Ranking antibody variants against RSPRY1

How can an antibody hold a surface that mixes long, positively charged side chains with nonpolar prolines and exposed backbone? This site on human RING finger and SPRY domain-containing protein 1 (RSPRY1), built mostly from strands and loops, poses that problem. All structures and binding effects here are computed estimates that await experimental confirmation.

Target sequence: LFLKEGRQLTYEKVNLSSIRAMLNSNDVSEYLKISPHGLEARCDASSFESVRCTFCVDAGVWYYEVTVVTSGVMQIGWATRDSKFLNHEGYGIGDDEYSCAYDGCRQLIWYNARSKPHIHPCWKEGDTVGFLLDLNEKQMIFFLNGNQLPPEKQVFSSTVSGFFAAASFMSYQQCEFNFGAKPF

Starting antibody Fv: VH: QVQLQESGPGLVKPSQTLSLTCSFSGFSLSTEGVYVGWIRQPSGKGLEWLAHINWDDFTYYNPSLKSRLTISKDTSKNQVSLKITSVTAADTAVYFCARSPFYGYWFDSWGQGTLVTVSS VL: DIQMTQSTSSLSASVGDRVTITCRASQDISSYLNWYQQKPGKAVKLLIYWASRLESGVPSRFSGSGSGTDYTLTISSLQQEDFATYFCQQSYEDPYTFGQGTKLEIK

Binder residues are marked HC (heavy chain) or LC (light chain), and numbering runs sequentially along each chain.

1. Problem: Is binding diminished in the mutant combining LC tyrosine 32 to valine with LC glutamate 93 to asparagine? Solution: Yes, predicted binding is greatly diminished, so the start remains the running best. There, LC Tyr32 in CDR-L1 hydrogen-bonds to the backbone of target Ile119 and rests against Ile119 and Pro150, while LC Glu93 in CDR-L3 only grazes target Lys153. The mutant cannot be placed reliably. Losing the tyrosine is a plausible cause, but neither mutation is tested alone.

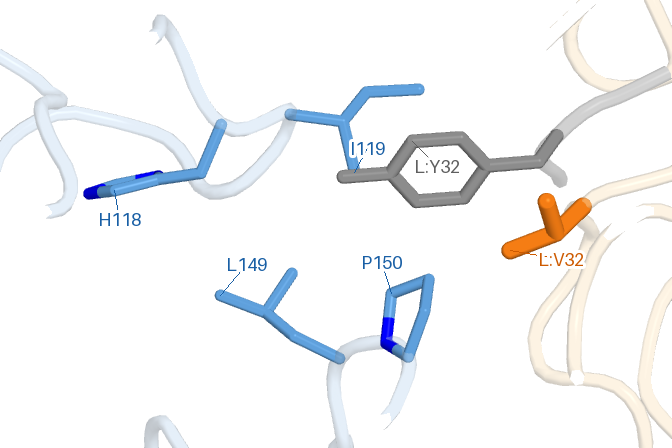
LC tyrosine 32 to valine, with the old side chain gray, the new one orange, and target His118, Ile119, Leu149 and Pro150 blue. Throughout, dashed lines are the polar contacts of just the one model drawn; the text follows the consensus of the predictions, so the two can differ.

2. Problem: In which direction does HC tyrosine 103 to asparagine push binding? Solution: Sharply downward, by prediction. This CDR-H3 tyrosine lies against target Lys116 and Pro117, and without it no dependable binding mode emerges. A small amide probably cannot replace the ring's broad surface.

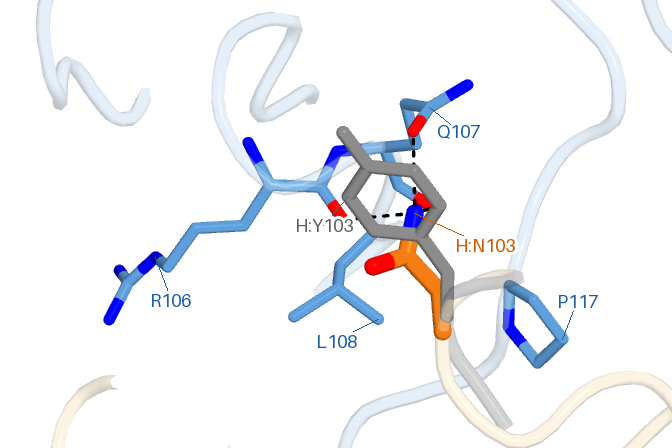
HC tyrosine 103 to asparagine, with the old binder overlaid on the new pose and target Arg106, Gln107, Leu108 and Pro117 drawn.

3. Problem: How does HC tyrosine 103 to glutamine, together with LC glutamate 93 to asparagine, alter recognition of the target? Solution: Modelled recognition worsens greatly, and the start is kept. The binder's placement is again uncertain. A longer amide seems no substitute for the ring against target Lys116 and Pro117, although the LC mutation may share the blame.

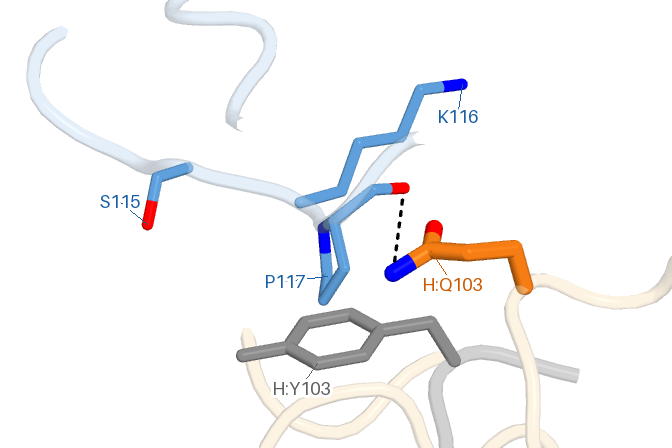
HC tyrosine 103 to glutamine, with target Ser115, Lys116 and Pro117.

4. Problem: Should we expect HC tyrosine 103 to tryptophan, with LC glutamate 93 to aspartate, to boost binding? Solution: Yes, a boost is predicted, and this mutant becomes the running best. HC Trp103 still covers target Lys116 and Pro117 and adds a hydrogen bond to the Ser115 backbone. LC Asp93 meets target Pro151 and forms a salt bridge with Lys153, suggesting that the shorter acid positions its charge better. Nearby, LC Tyr92 gains a hydrogen bond to the backbone of target Leu149. The credit cannot be divided between the mutations.

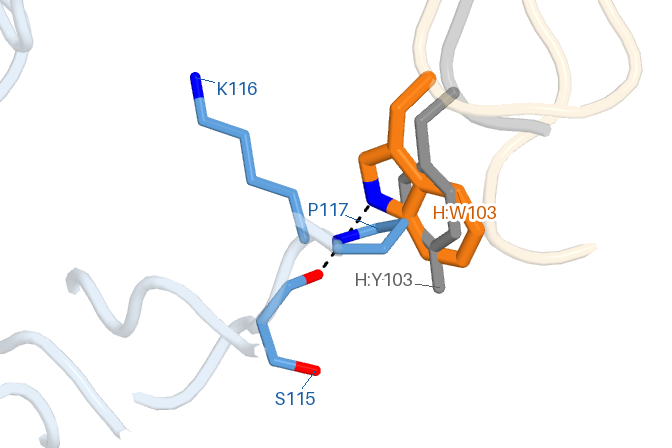
HC tyrosine 103 to tryptophan, with target Ser115, Lys116 and Pro117.

5. Problem: Is it true that HC phenylalanine 58 to tyrosine would leave binding unaffected? Solution: Yes, computed binding is essentially unaffected, and the running best stands. In CDR-H2, HC Phe58 only brushes target Gln154, whereas tyrosine hydrogen-bonds to target Asn112. That bond may merely repay the cost of taking water away from the hydroxyl.

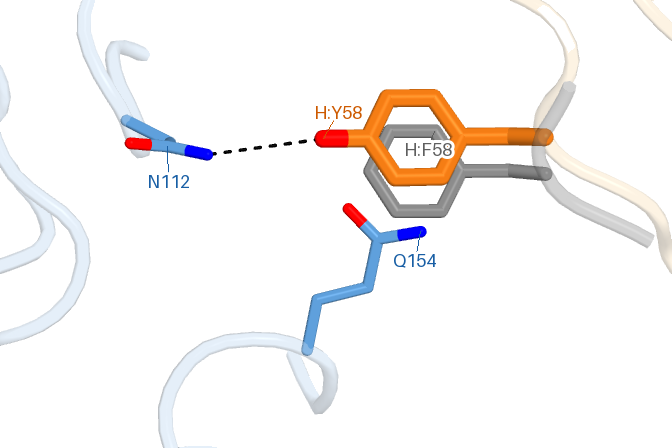
HC phenylalanine 58 to tyrosine, with target Asn112 and Gln154.

6. Problem: Is binding diminished in the LC aspartate 93 to tyrosine mutant? Solution: Yes, a large loss is predicted, so aspartate stays. It touches target Pro151 and pairs with Lys153, while the mutant yields no trustworthy complex. A neutral ring cannot form that salt bridge and may also be too bulky.

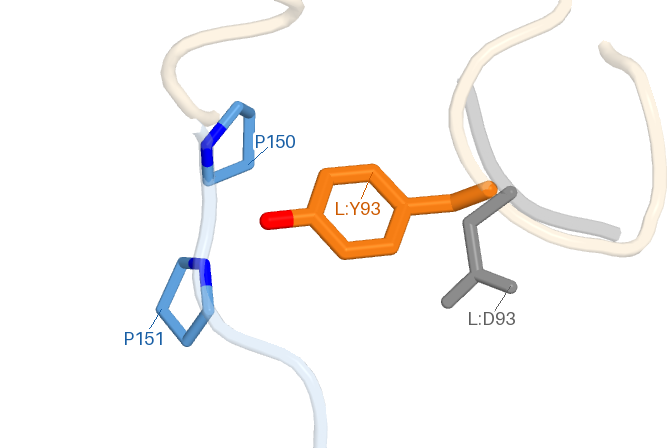
LC aspartate 93 to tyrosine, with the old binder overlaid on the new pose and target Pro150 and Pro151 drawn.

7. Problem: In which direction does HC phenylalanine 58 to tryptophan push binding? Solution: Upward in the prediction, and the mutation joins the running best. Where phenylalanine just reaches target Gln154, tryptophan settles against target Tyr111. The larger indole probably spans a gap that a single ring leaves open.

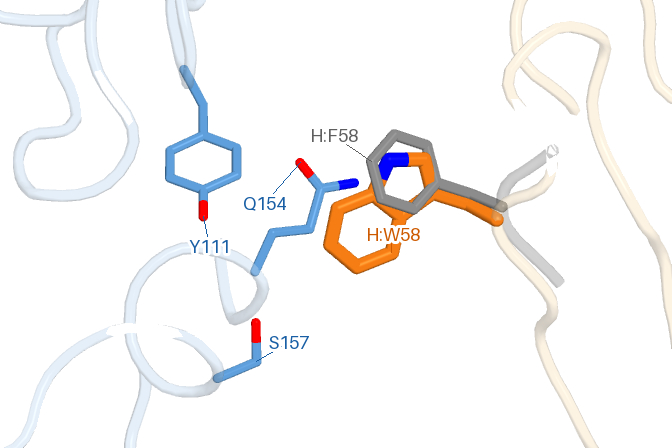
HC phenylalanine 58 to tryptophan, with target Tyr111, Gln154 and Ser157.

8. Problem: How does HC tyrosine 105 to tryptophan alter recognition? Solution: Predicted recognition becomes far worse, and tyrosine is retained. HC Tyr105 in CDR-H3 lies on target Pro117 and hydrogen-bonds to its backbone. The mutant has no reliable placement, perhaps because the wider indole, lacking a hydroxyl, cannot reproduce that geometry.

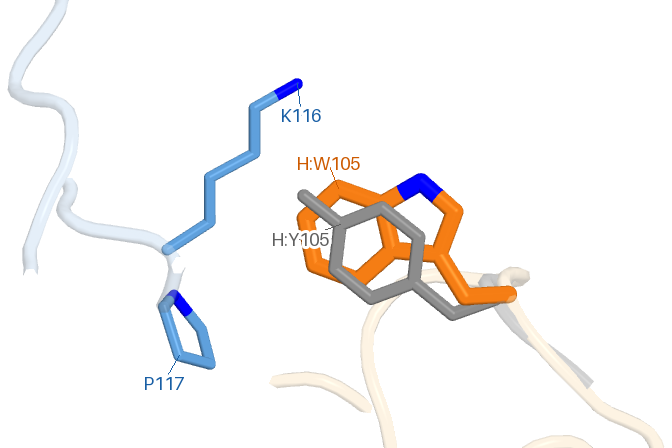
HC tyrosine 105 to tryptophan, with target Lys116 and Pro117.

9. Problem: Should we expect HC asparagine 54 to phenylalanine to boost binding? Solution: No, a steep decline is expected, and the mutant is set aside. HC Asn54 in CDR-H2 makes no lasting target contact. Phenylalanine scarcely touches target Arg114, yet the binder shifts, possibly to accommodate its bulk. HC Trp58 leaves target Tyr111, and HC Trp103 and LC Tyr32 lose their hydrogen bonds to the target backbone. New contacts, from HC Phe102 to target Ile119 and LC Asp28 to target Gln148, apparently fail to compensate.

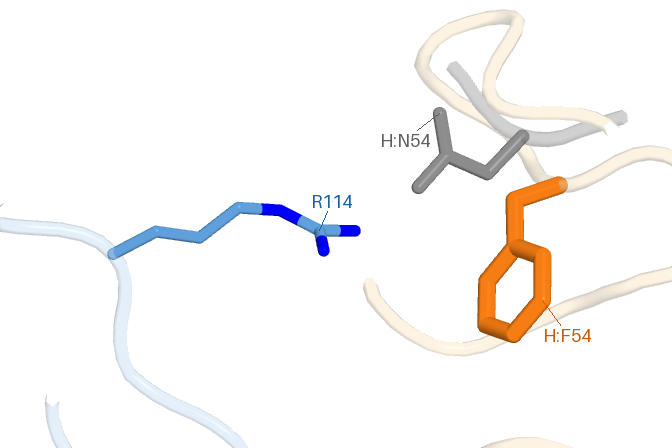
HC asparagine 54 to phenylalanine, with target Arg114.

10. Problem: Is it true that HC tryptophan 103 to arginine would leave binding unaffected? Solution: No, predicted binding drops severely, so tryptophan stays. No convincing arrangement replaces its hold on target Ser115, Lys116 and Pro117. Arginine gives up the aromatic surface and would bring positive charge near that lysine, both likely penalties.

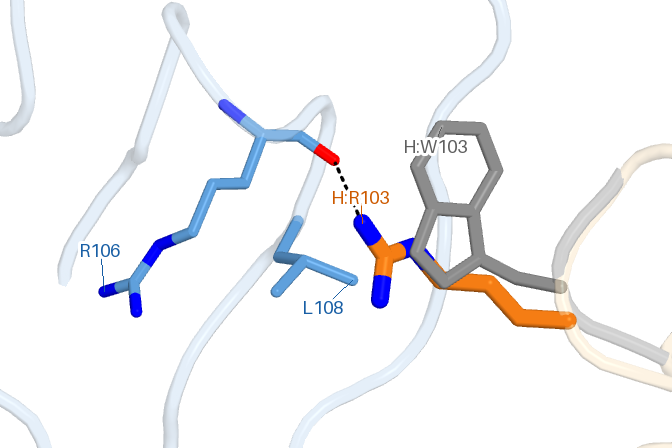
HC tryptophan 103 to arginine, with the old binder overlaid on the new pose and target Arg106 and Leu108 drawn.

11. Problem: Is binding diminished in the HC asparagine 54 to alanine mutant? Solution: No, predicted binding is enhanced, giving a new running best. Asparagine has no steady contact here, and alanine only skims target Arg114. The gains lie with its neighbours: HC Tyr35 and HC Tyr60 now hydrogen-bond to that arginine, and HC Trp55 presses against it. A small side chain seems to leave them room, which also fits the phenylalanine result.

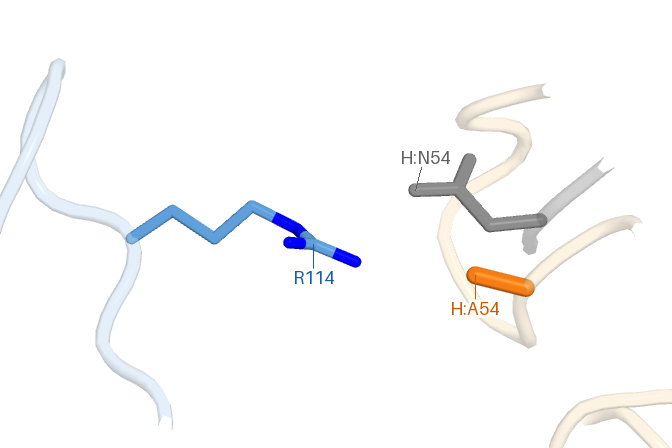
HC asparagine 54 to alanine, with target Arg114.

12. Problem: In which direction does HC tryptophan 103 to methionine, with LC aspartate 28 to tyrosine, push binding? Solution: Steeply downward, as computed, and neither mutation is kept. Methionine still touches target Lys116 and Pro117 but loses the hydrogen bond to the Ser115 backbone. In CDR-L1, LC Tyr28 leans on target Gln148, which aspartate hardly reaches. HC Trp58 gains contact with target Asn112, while LC Tyr32 loses target Leu149. Either mutation could contribute to the decline.

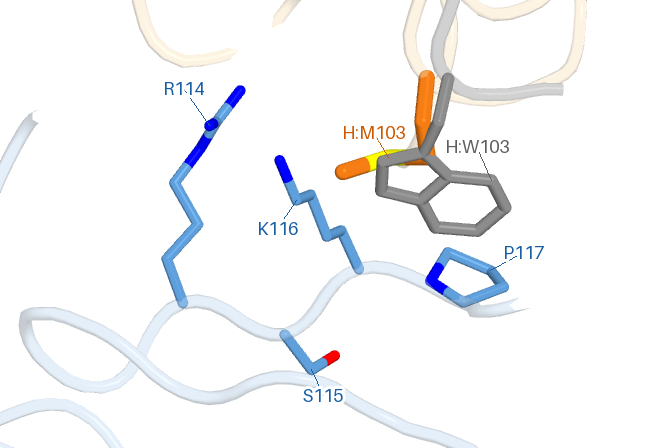
HC tryptophan 103 to methionine, with target Arg114, Ser115, Lys116 and Pro117.

13. Problem: How does HC tryptophan 55 to tyrosine alter recognition? Solution: Modelled recognition is about the same, and the running best keeps tryptophan. This CDR-H2 position loses its contact with target Arg114. The HC Tyr35 hydrogen bond and HC Asp56 packing on that arginine also disappear, as does the contact between HC Trp58 and target Tyr111. The contacts do not explain why this costs so little.

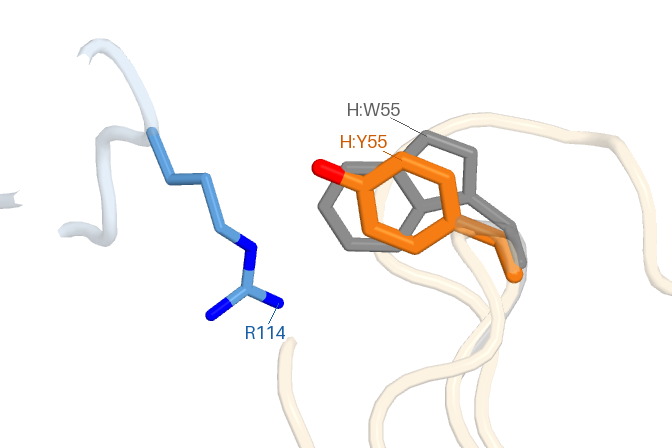
HC tryptophan 55 to tyrosine, with target Arg114.

14. Problem: Should we expect LC aspartate 28 to tyrosine, on its own, to boost binding? Solution: No, a decline is predicted, so aspartate remains. Tyrosine turns a glancing touch on target Gln148 into packing against Gln148 and Glu5, but LC Tyr32 again loses target Leu149, which may outweigh the gain. The decline is milder than in mutant 12, suggesting that methionine carries its own cost there.

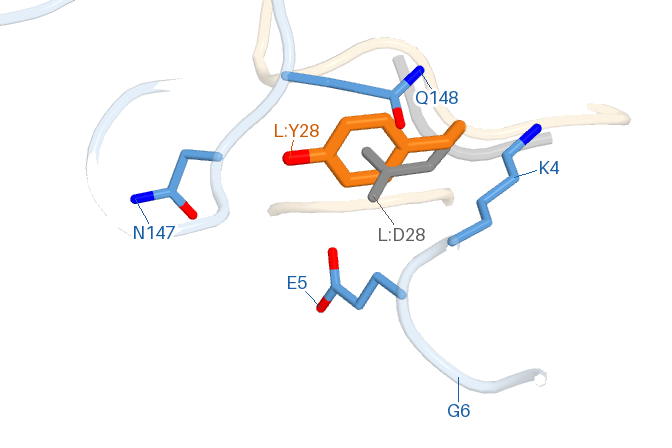
LC aspartate 28 to tyrosine, with target Lys4, Glu5, Gly6, Asn147 and Gln148.

Mutant 11 is the best overall, with predicted binding far above the start. It combines HC asparagine 54 to alanine, HC phenylalanine 58 to tryptophan, HC tyrosine 103 to tryptophan and LC glutamate 93 to aspartate.

Final sequence: VH: QVQLQESGPGLVKPSQTLSLTCSFSGFSLSTEGVYVGWIRQPSGKGLEWLAHIAWDDWTYYNPSLKSRLTISKDTSKNQVSLKITSVTAADTAVYFCARSPFWGYWFDSWGQGTLVTVSS VL: DIQMTQSTSSLSASVGDRVTITCRASQDISSYLNWYQQKPGKAVKLLIYWASRLESGVPSRFSGSGSGTDYTLTISSLQQEDFATYFCQQSYDDPYTFGQGTKLEIK

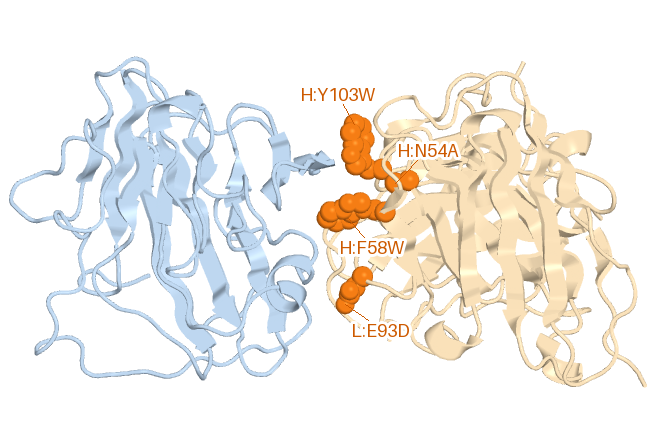
The whole final complex, with the target pale blue, the binder pale orange and side chains that differ from the start as orange spheres.

What does this target want from a binder? Along target Ser115 to Ile119, the predictions favor aromatic residues that both pack and hydrogen-bond to backbone: HC Trp103, HC Tyr105 and LC Tyr32, with further packing from HC Phe102 and LC Trp50. Around target Arg114, they favor a small HC Ala54, alongside a salt bridge from HC Asp56, hydrogen bonds from HC Tyr35 and HC Tyr60, and a large HC Trp58 reaching target Tyr111. Either tryptophan or tyrosine serves at HC 55. Along target Gln148 to Lys153, LC Tyr92 covers the prolines, while LC Asp93 and LC Asp94 pair with the lysine.

The predictions argue against amides, arginine and probably methionine at HC 103, and against extra bulk at HC 54, HC 105, LC 28 and LC 93.